# Side-chain replacements in a minibinder against an Alteromonas HPt domain-containing protein

A glycine, offering little more than bare backbone, sits within a helix at the binding site of this target, an HPt domain-containing protein from Alteromonas. The binder is a 72-residue minibinder. All structures and binding changes described here are computed, and none is measured in the laboratory.

Target sequence: MSDDVLANAEPSELSAKPEKEPNQRLNALSDEYWQKDDAIERIMGDKALFTRVCDLYSQNAPEKFKLLEKAVEGQDFTQVQVLSLKLKGMSADIGAVQLQKEFEALWELSKVADWVKVKAQLPSIGDDLNTFLELLEVA

Starting binder sequence: MSIKEIIKKIKKLLKEDEDDDDSDLFIAILFEHYEKRLEKGEPDSESTQRFFEFLLERAQERKEEVRAAIKQ

Folding the sequences together gives this model.
């Protein structure tokens, strides 16, 4: 399997998102979207470690999402599946249940090679990721 | 299974993924953090053992999911 097909993809078109009011996204970060207390409980109530894990999410999820966008542009379904599963797991570990569900849906679509729907979902997932990252920053 | 055996298995799984898509940044960070606490003499409590059991199960599950995806 060759990865020299570096899609010099301009993932910006897939990651472009409509401008939205930040207050609307803040409402979407309720308990239905971020089960923070459950995630802290899973690491024995260690809030300081949870903060560190969230910082690592902020440092690493954007790069993995960029790799996911590149894989979609290159129609590399194996990498789309792998990266979707990894982002799903990372999101689950910190209780980001909205992102977890979105990456799971992307993984399901990639299993059936539905390029149209996979590409269509990327911009909104990117929006939700950026909004969640902003929430993590204000901590 | 003893916590030492669990730790050994987790280390093996994390090492095997190092070259390829290492599977789970969170598992590695959580594992390293609590392993260091045990090395500094924190007690090997029942909750610590259950936590390492959880990490092992999570690491095995995610490795299997990724392996299945690559196999397709």
């Amino acid at each position: 399997m060759s990865d020299d097909v570096l899609a010099n993809a301009e993932p910006s078109e897939l990651s472009a998102k409509p401008e939205k009011e930040p207050n609307q996204r803040l409402n979407a970060l309720s308990d239905e979207y971020w089960q923070k207390d459950d995630a802290i409980e899973r690491i024995m109530g260690d809030k300081a470690l949870f903060t560190r894990v969230c910082d690592l999410y902020s440092q690493n999820a954007p790069e993995k999402f960029k790799l996911l966008e590149k894989a979609v542009e290159g129609q590399d379904f194996t990498q789309v599946q792998v990266l979707s599963l990894k982002l799903k797991g990372m999101s689950a570990d910190i209780g980001a249940v909205q992102l977890q569900k979105e990456f799971e849906a992307l993984w399901e679509l990639s299993k059936v090679a539905d390029w149209v729907k996979v590409k269509a979902q990327l911009p909104s997932i990117g929006d939700d990721l950026n909004t969640f990252l902003e929430l993590l920053e204000v901590a | 299974m003893s916590i030492k055996e669990i730790i050994k298995k987790i280390k093996k799984l994390l090492k095997e993924d190092e070259d390829d898509d290492d599977s789970d940044l969170f598992i590695a960070i959580l594992f390293e953090h609590y392993e260091k606490r045990l090395e500094k003499g924190e007690p090997d409590s029942e909750s610590t053992q259950r936590f390492f059991e959880f990490l092992l199960e999570r690491a095995q599950e995610r490795k299997e999911e990724v392996r299945a995806a690559i196999k397709q």

That glycine is the target's Gly89. Binder helix 3 initially runs past it and the nearby Gln81, Leu85 and Asp93. Binder helix 2 covers a greasy target patch of Leu49, Val53 and Leu56, and both helices reach the target loop bearing Ile43 and Met44. Each step alters the best design so far and is compared with it.

## Step 1. V66I

The V66I variant's predicted affinity is higher than that of the starting design. Val66, in binder helix 3, only grazes the target's Val82 and Leu85, whereas Ile66 rests against both. The extra methylene probably closes a small hydrophobic gap. V66I is carried forward.

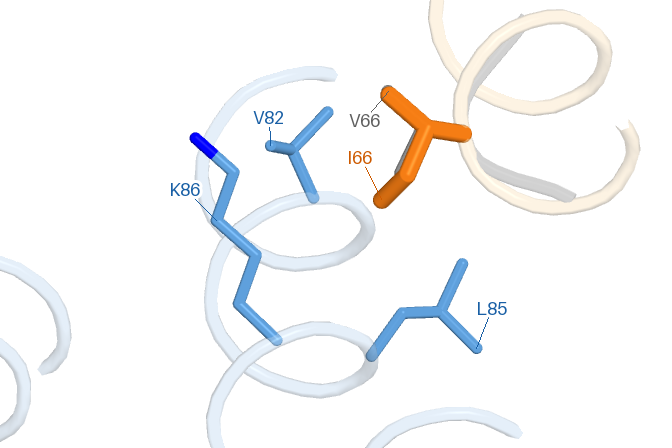
V66I beside the target's Val82, Leu85 and Lys86, with the old side chain gray, the new one orange and target residues blue. Each close-up shows one of several predicted models, with close polar atoms joined by dashes; a bond that most other predictions lack is treated as absent in the text.

## Step 2. D44T

With D44T, the binder is predicted to bind much less avidly. Asp44 lies in a binder loop and has no lasting contact with the target, and the variant cannot be placed reliably. Contacts do not explain the loss, although the aspartate may help shape the turn into helix 3. Asp44 stays.

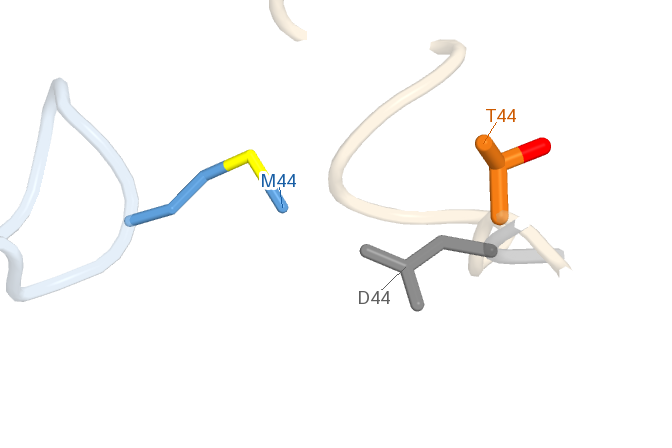
D44T near the target's Met44, with the variant laid onto the earlier design's pose.

## Step 3. Y34M+R62I

After Y34M+R62I, modeled binding is far looser, and no dependable binding geometry emerges. Tyr34 of binder helix 2 ordinarily hydrogen-bonds to the backbone of the target's Ile43 and touches Met44 and Leu49. Arg62 of binder helix 3 hydrogen-bonds to the target's Gly89 backbone and pairs with Asp93. Neither new side chain can reproduce those polar bonds, but this step cannot apportion the loss. Both are discarded.

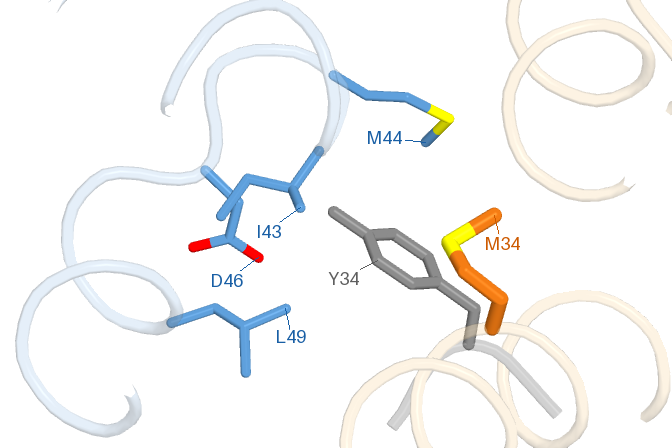
Y34M with the target's Ile43, Met44, Asp46 and Leu49.

## Step 4. L25E+L30I

L25E+L30I makes the binder far superior to the best design so far in predicted binding. Both positions lie in binder helix 2. Glu25 keeps the leucine's contact with the target's Leu56 and adds a hydrogen bond to Asn60, while Ile30, like Leu30, sits against the target's Ile43 and Leu49.

Elsewhere, binder Glu32 forms a salt bridge with the target's Arg52, binder Thr48 meets the target's Met44, and binder Tyr34 lets go. Helix 2 may be settling into a better fit, though neither replacement can be credited alone. Both are carried forward.

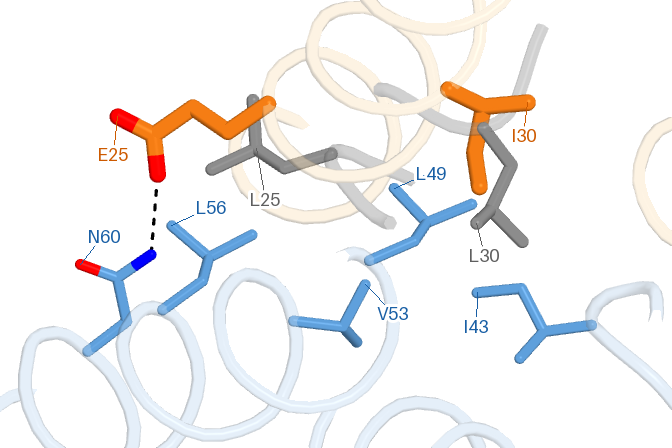
L25E+L30I with the target's Ile43, Leu49, Val53, Leu56 and Asn60.

## Step 5. A69L

The modeled complex suggests that A69L greatly loosens binding. Leu69, near the end of binder helix 3, touches the target's Gln81 just as alanine does. However, a salt bridge that has by now formed between binder Glu65 and the target's Lys88 disappears. The longer side chain may nudge the helix out of position. Ala69 stays.

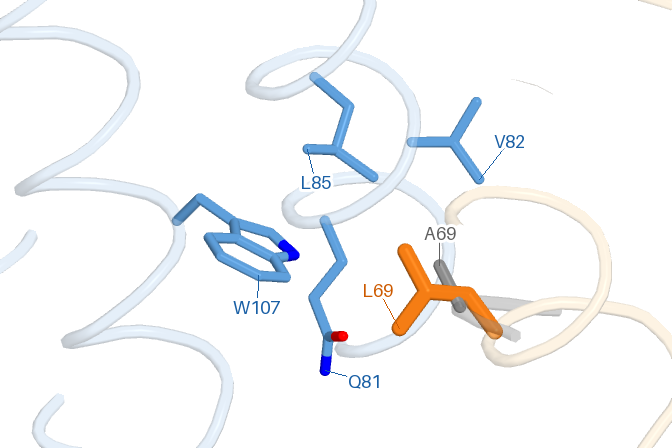
A69L with the target's Gln81, Val82, Leu85 and Trp107.

## Step 6. E65V

The computed outcome for E65V is a large loss of binding. Glu65, in binder helix 3, lies against the target's Leu85 while pairing with Lys88. Valine keeps Leu85 and reaches Trp107, and binder Gln72 picks up the target's Phe77. These contacts apparently cannot make up for the missing salt bridge, and Glu65 is retained.

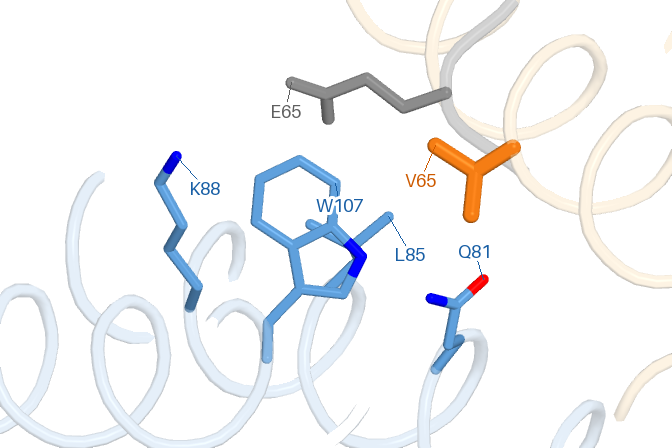
E65V with the target's Gln81, Leu85, Lys88 and Trp107.

## Step 7. A69V

The A69V variant's predicted affinity is higher than that of the best design so far. Val69 preserves the contact with the target's Gln81 and extends to Thr78. Valine branches close to the backbone, so it plausibly fills nearby space without the disturbance seen with leucine. A69V is carried forward.

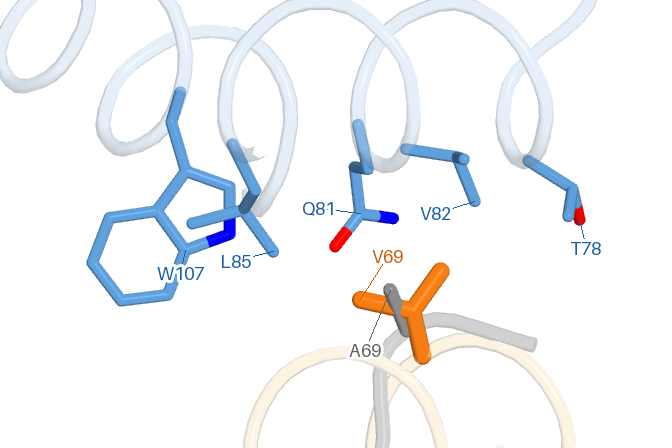
A69V with the target's Thr78, Gln81, Val82, Leu85 and Trp107.

## Step 8. V69R

With V69R, the binder is expected to bind far less avidly. Arginine gives up the target's Thr78 and Gln81 and finds no stable partner. Binder Glu65, Ile66 and Phe54 also part from the target's Lys88, Val82 and Arg42, respectively. A long, charged side chain seems too much for this spot, so Val69 stays.

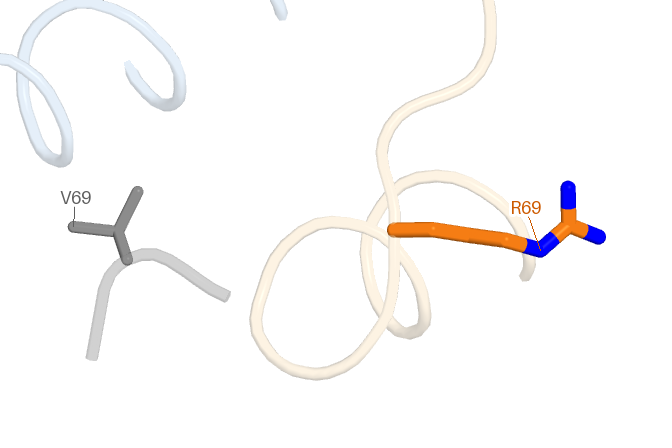
V69R with the old binder laid onto the new pose, where no target residue is close enough to be drawn.

## Step 9. I29L

After I29L, predicted binding is about as before. Ile29, in binder helix 2, lies against the target's Arg52 and Leu56. Leucine keeps Arg52 and trades Leu56 for Leu49, apparently an even exchange of hydrophobic surface. The replacement is not adopted.

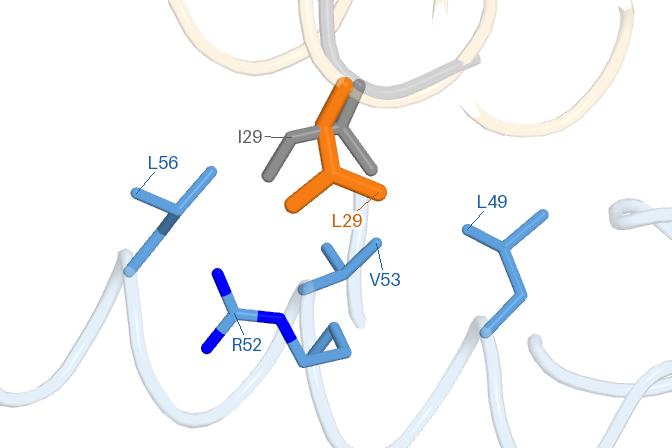
I29L with the target's Leu49, Arg52, Val53 and Leu56.

## Step 10. S23G+I29L

S23G+I29L leaves the binder roughly on par with the best design so far in modeled binding. Binder loop position 23 has no persistent target contact as serine or glycine. Leu29 again leaves the target's Leu56, this time touching Leu49, Arg52 and Val53. Binder Asp22 gains the target's Lys86, while binder Phe54 loses Arg42. Given step 9, the glycine seems to matter little. Neither replacement is kept.

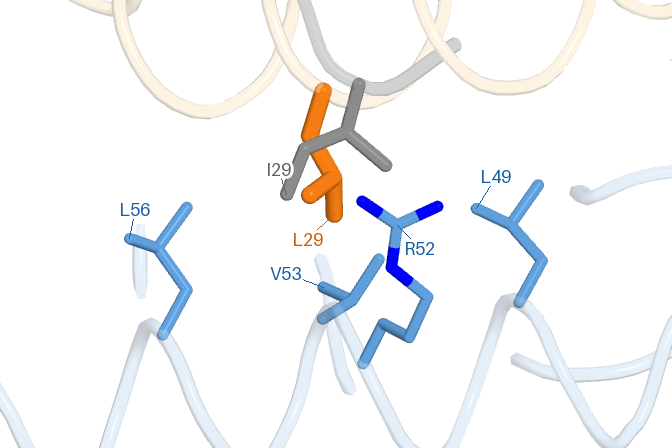
I29L with the target's Leu49, Arg52, Val53 and Leu56.

## Step 11. Y34M

The modeled complex suggests that Y34M alone loosens binding sharply. Binder Tyr34 no longer holds the target steadily, whereas Met34 touches the target's Met44 and Leu49, and binder Phe26 gains Leu56, Tyr57 and Met90. Yet binder Glu32, Ile29 and Thr48 lose the target's Arg52, Leu56 and Met44, respectively. The new packing appears to pull helix 2 out of a better arrangement. Tyr34 stays.

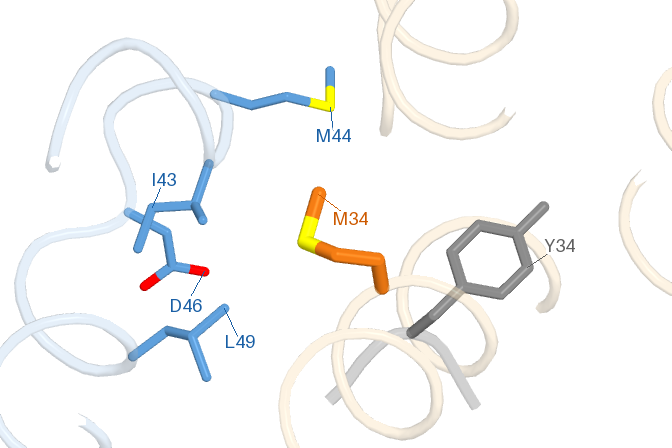
Y34M with the target's Ile43, Met44, Asp46 and Leu49.

## Step 12. R62D

The predicted outcome for R62D is a large loss of binding. Binder Arg62 reaches the exposed backbone of the target's Gly89 and neutralizes Asp93. Aspartate is shorter, carries the same charge as Asp93 and makes no lasting contact. Binder Glu65 also loses the target's Lys88, and Ile66 loses Val82 and Leu85, suggesting that the arginine anchors this stretch of helix 3. Arg62 is retained.

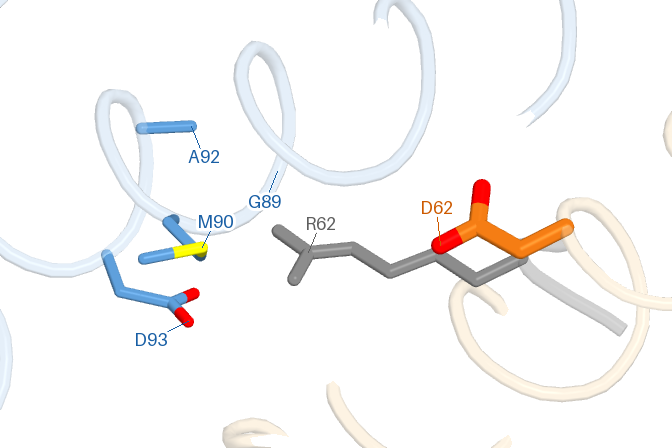
R62D with the target's Gly89, Met90, Ala92 and Asp93.

## Step 13. E65Y

The E65Y variant's computed affinity is much lower than that of the best design so far. Tyrosine hydrogen-bonds to the target's Gln81 and Trp107 and lies against Leu85 and Trp107, but it cannot form the Lys88 salt bridge. Binder Phe51, Phe54 and Ile66 also lose the target's Met44, Arg42 and Leu85, respectively. Neutral hydrogen bonds seem a poor substitute for the charge, and Glu65 stays.

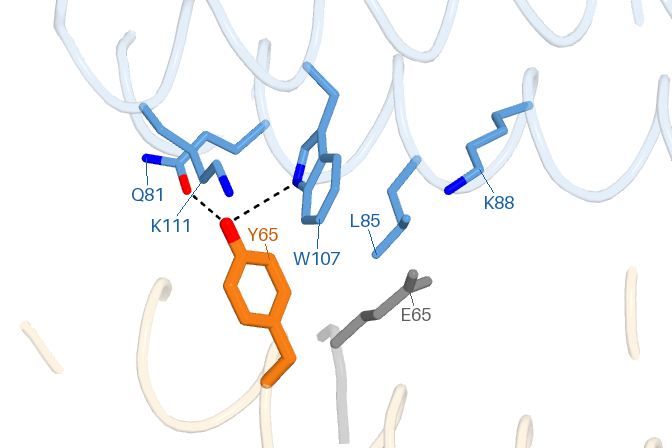
E65Y with the target's Gln81, Leu85, Lys88, Trp107 and Lys111.

## Step 14. F51K

With F51K, the binder is predicted to bind much less avidly. Phe51, in binder helix 3, spreads across the target's Arg42, Ile43 and Met44, of which lysine retains only Met44. Binder Asp21 and Phe26 gain contacts, but the Glu32 salt bridge to the target's Arg52 breaks. Lysine probably covers the loop poorly and brings an unwelcome positive charge near Arg42. Phe51 is retained.

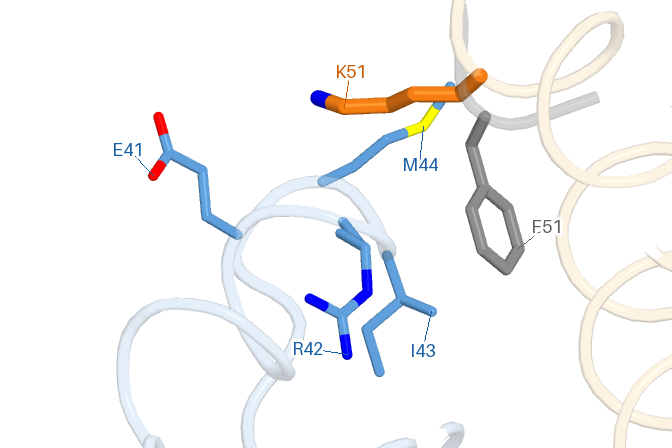
F51K with the target's Glu41, Arg42, Ile43 and Met44.

## Step 15. E65F

After E65F, modeled binding is far looser. Phenylalanine touches the target's Gln81, Val82, Leu85 and Trp107, but the Lys88 salt bridge is gone and the binder shifts on the target. Binder Glu25 loses its hydrogen bond to the target's Asn60, and binder Phe51 and Phe54 slip off Met44 and Arg42. The ring's local fit seems to come at the expense of distant contacts. Glu65 stays.

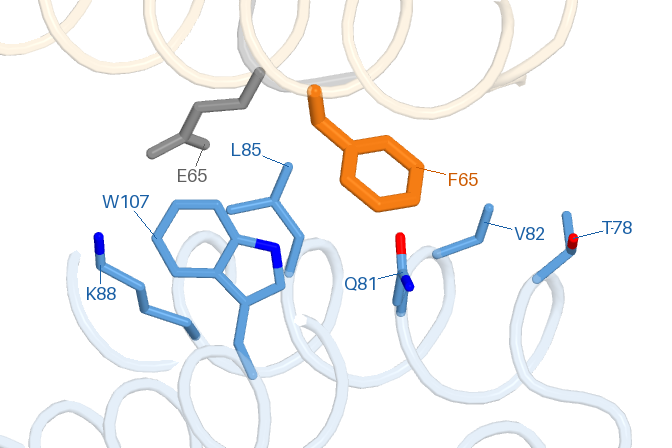
E65F with the target's Thr78, Gln81, Val82, Leu85, Lys88 and Trp107.

## Step 16. F26L+R58T

F26L+R58T leaves the binder about level with the best design so far in predicted binding. In binder helix 2, Leu26 keeps the phenylalanine's contact with the target's Val53 and exchanges Asp93 for Leu56. In helix 3, Thr58 forfeits the arginine's salt bridge to the target's Asp93 and makes no stable contact. Binder Arg37 pairs with the target's Asp46, while binder Phe51 and Phe54 leave Arg42.

Arg58 thus looks less critical than Arg62, although the two replacements could be offsetting each other. Neither is adopted.

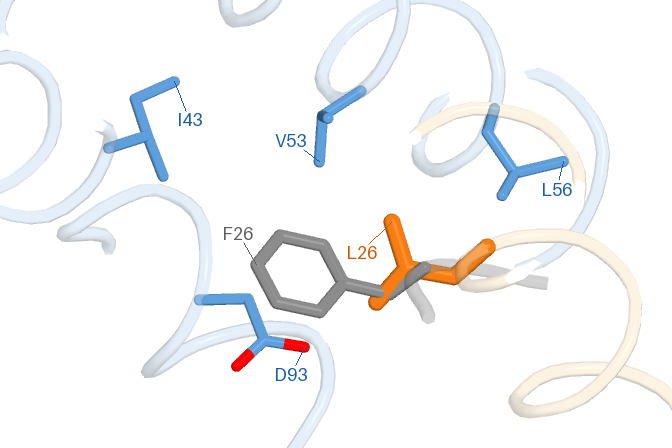
F26L with the target's Ile43, Val53, Leu56 and Asp93.

## Step 17. E65I

The modeled complex suggests that E65I greatly loosens binding. Like valine, isoleucine touches the target's Leu85 and Trp107 but offers Lys88 no charge. Binder Ile66 also leaves the target's Val82 and Leu85, and binder Phe54 leaves Arg42. The lost salt bridge, common to every replacement at position 65, is the simplest explanation. Glu65 is retained.

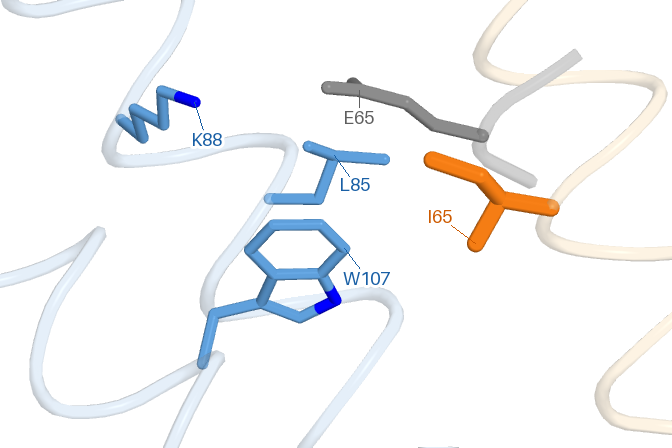
E65I with the target's Leu85, Lys88 and Trp107.

## Step 18. S47W

The computed outcome for S47W is a large loss of binding. Ser47, early in binder helix 3, only brushes the target's Met44, whereas tryptophan presses against it. Binder Tyr34 returns to the target's Ile43 backbone and Met44, and binder Ile30 gains Val53. However, binder Thr48 loses the target's Met44 and binder Glu32 loses Arg52. The bulky ring may undo part of the arrangement reached in step 4. Ser47 stays.

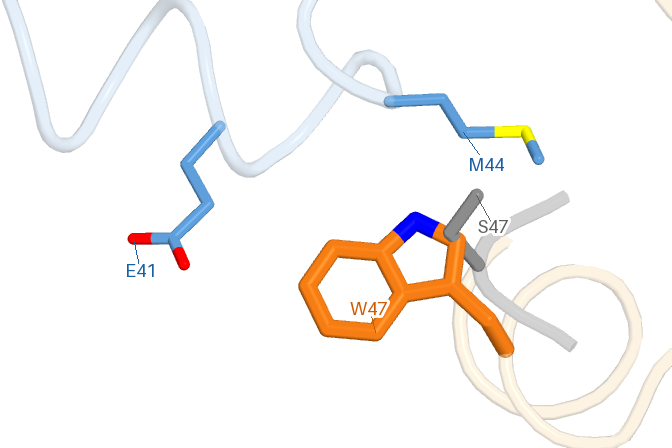
S47W with the target's Glu41 and Met44.

## The resulting design and what the target favors

The best design overall is that of step 7, carrying L25E+L30I+V66I+A69V. It is predicted to bind far better than the starting design, and its interface is modeled with confidence.

Final binder sequence: MSIKEIIKKIKKLLKEDEDDDDSDEFIAIIFEHYEKRLEKGEPDSESTQRFFEFLLERAQERKEEIRAVIKQ

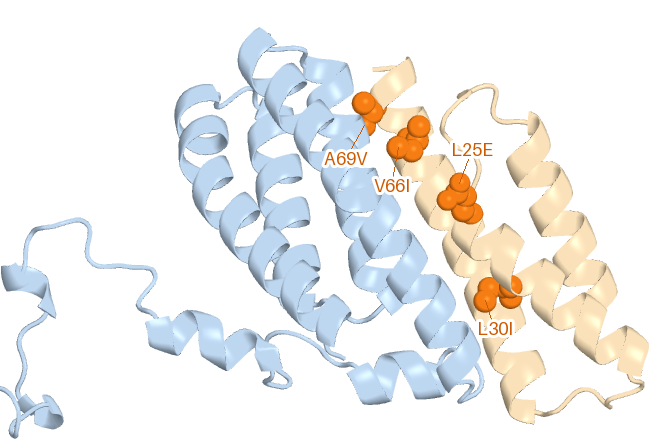
The whole final complex, with the target pale blue, the binder pale orange and side chains that differ from the start as orange spheres.

Along binder helix 3, the predictions favor arginine at 62 for the target's Gly89 backbone and Asp93, and glutamate at 65 for Lys88. Beyond these, they favor compact, branched side chains: isoleucine at 66 for the target's Val82 and Leu85, and valine at 69 for Thr78 and Gln81. Phenylalanine at 51 suits the target's Arg42, Ile43 and Met44.

Along binder helix 2, they favor hydrophobic residues at 26, 29 and 30 over the target's Ile43, Leu49, Val53 and Leu56, with some latitude at 29 and possibly 26. Glutamates at 25 and 32 flank this patch and meet the target's Asn60 and Arg52, although neither is tested alone.

The predictions disfavor trading the charge at binder position 65 for packing, reversing the charge at 62, and placing long side chains at 69, lysine at 51 or tryptophan at 47. They also favor keeping binder Tyr34 and Asp44, even though neither holds the target steadily. On this surface, added local contact tends not to pay when it costs the salt bridge to the target's Arg52 or Lys88.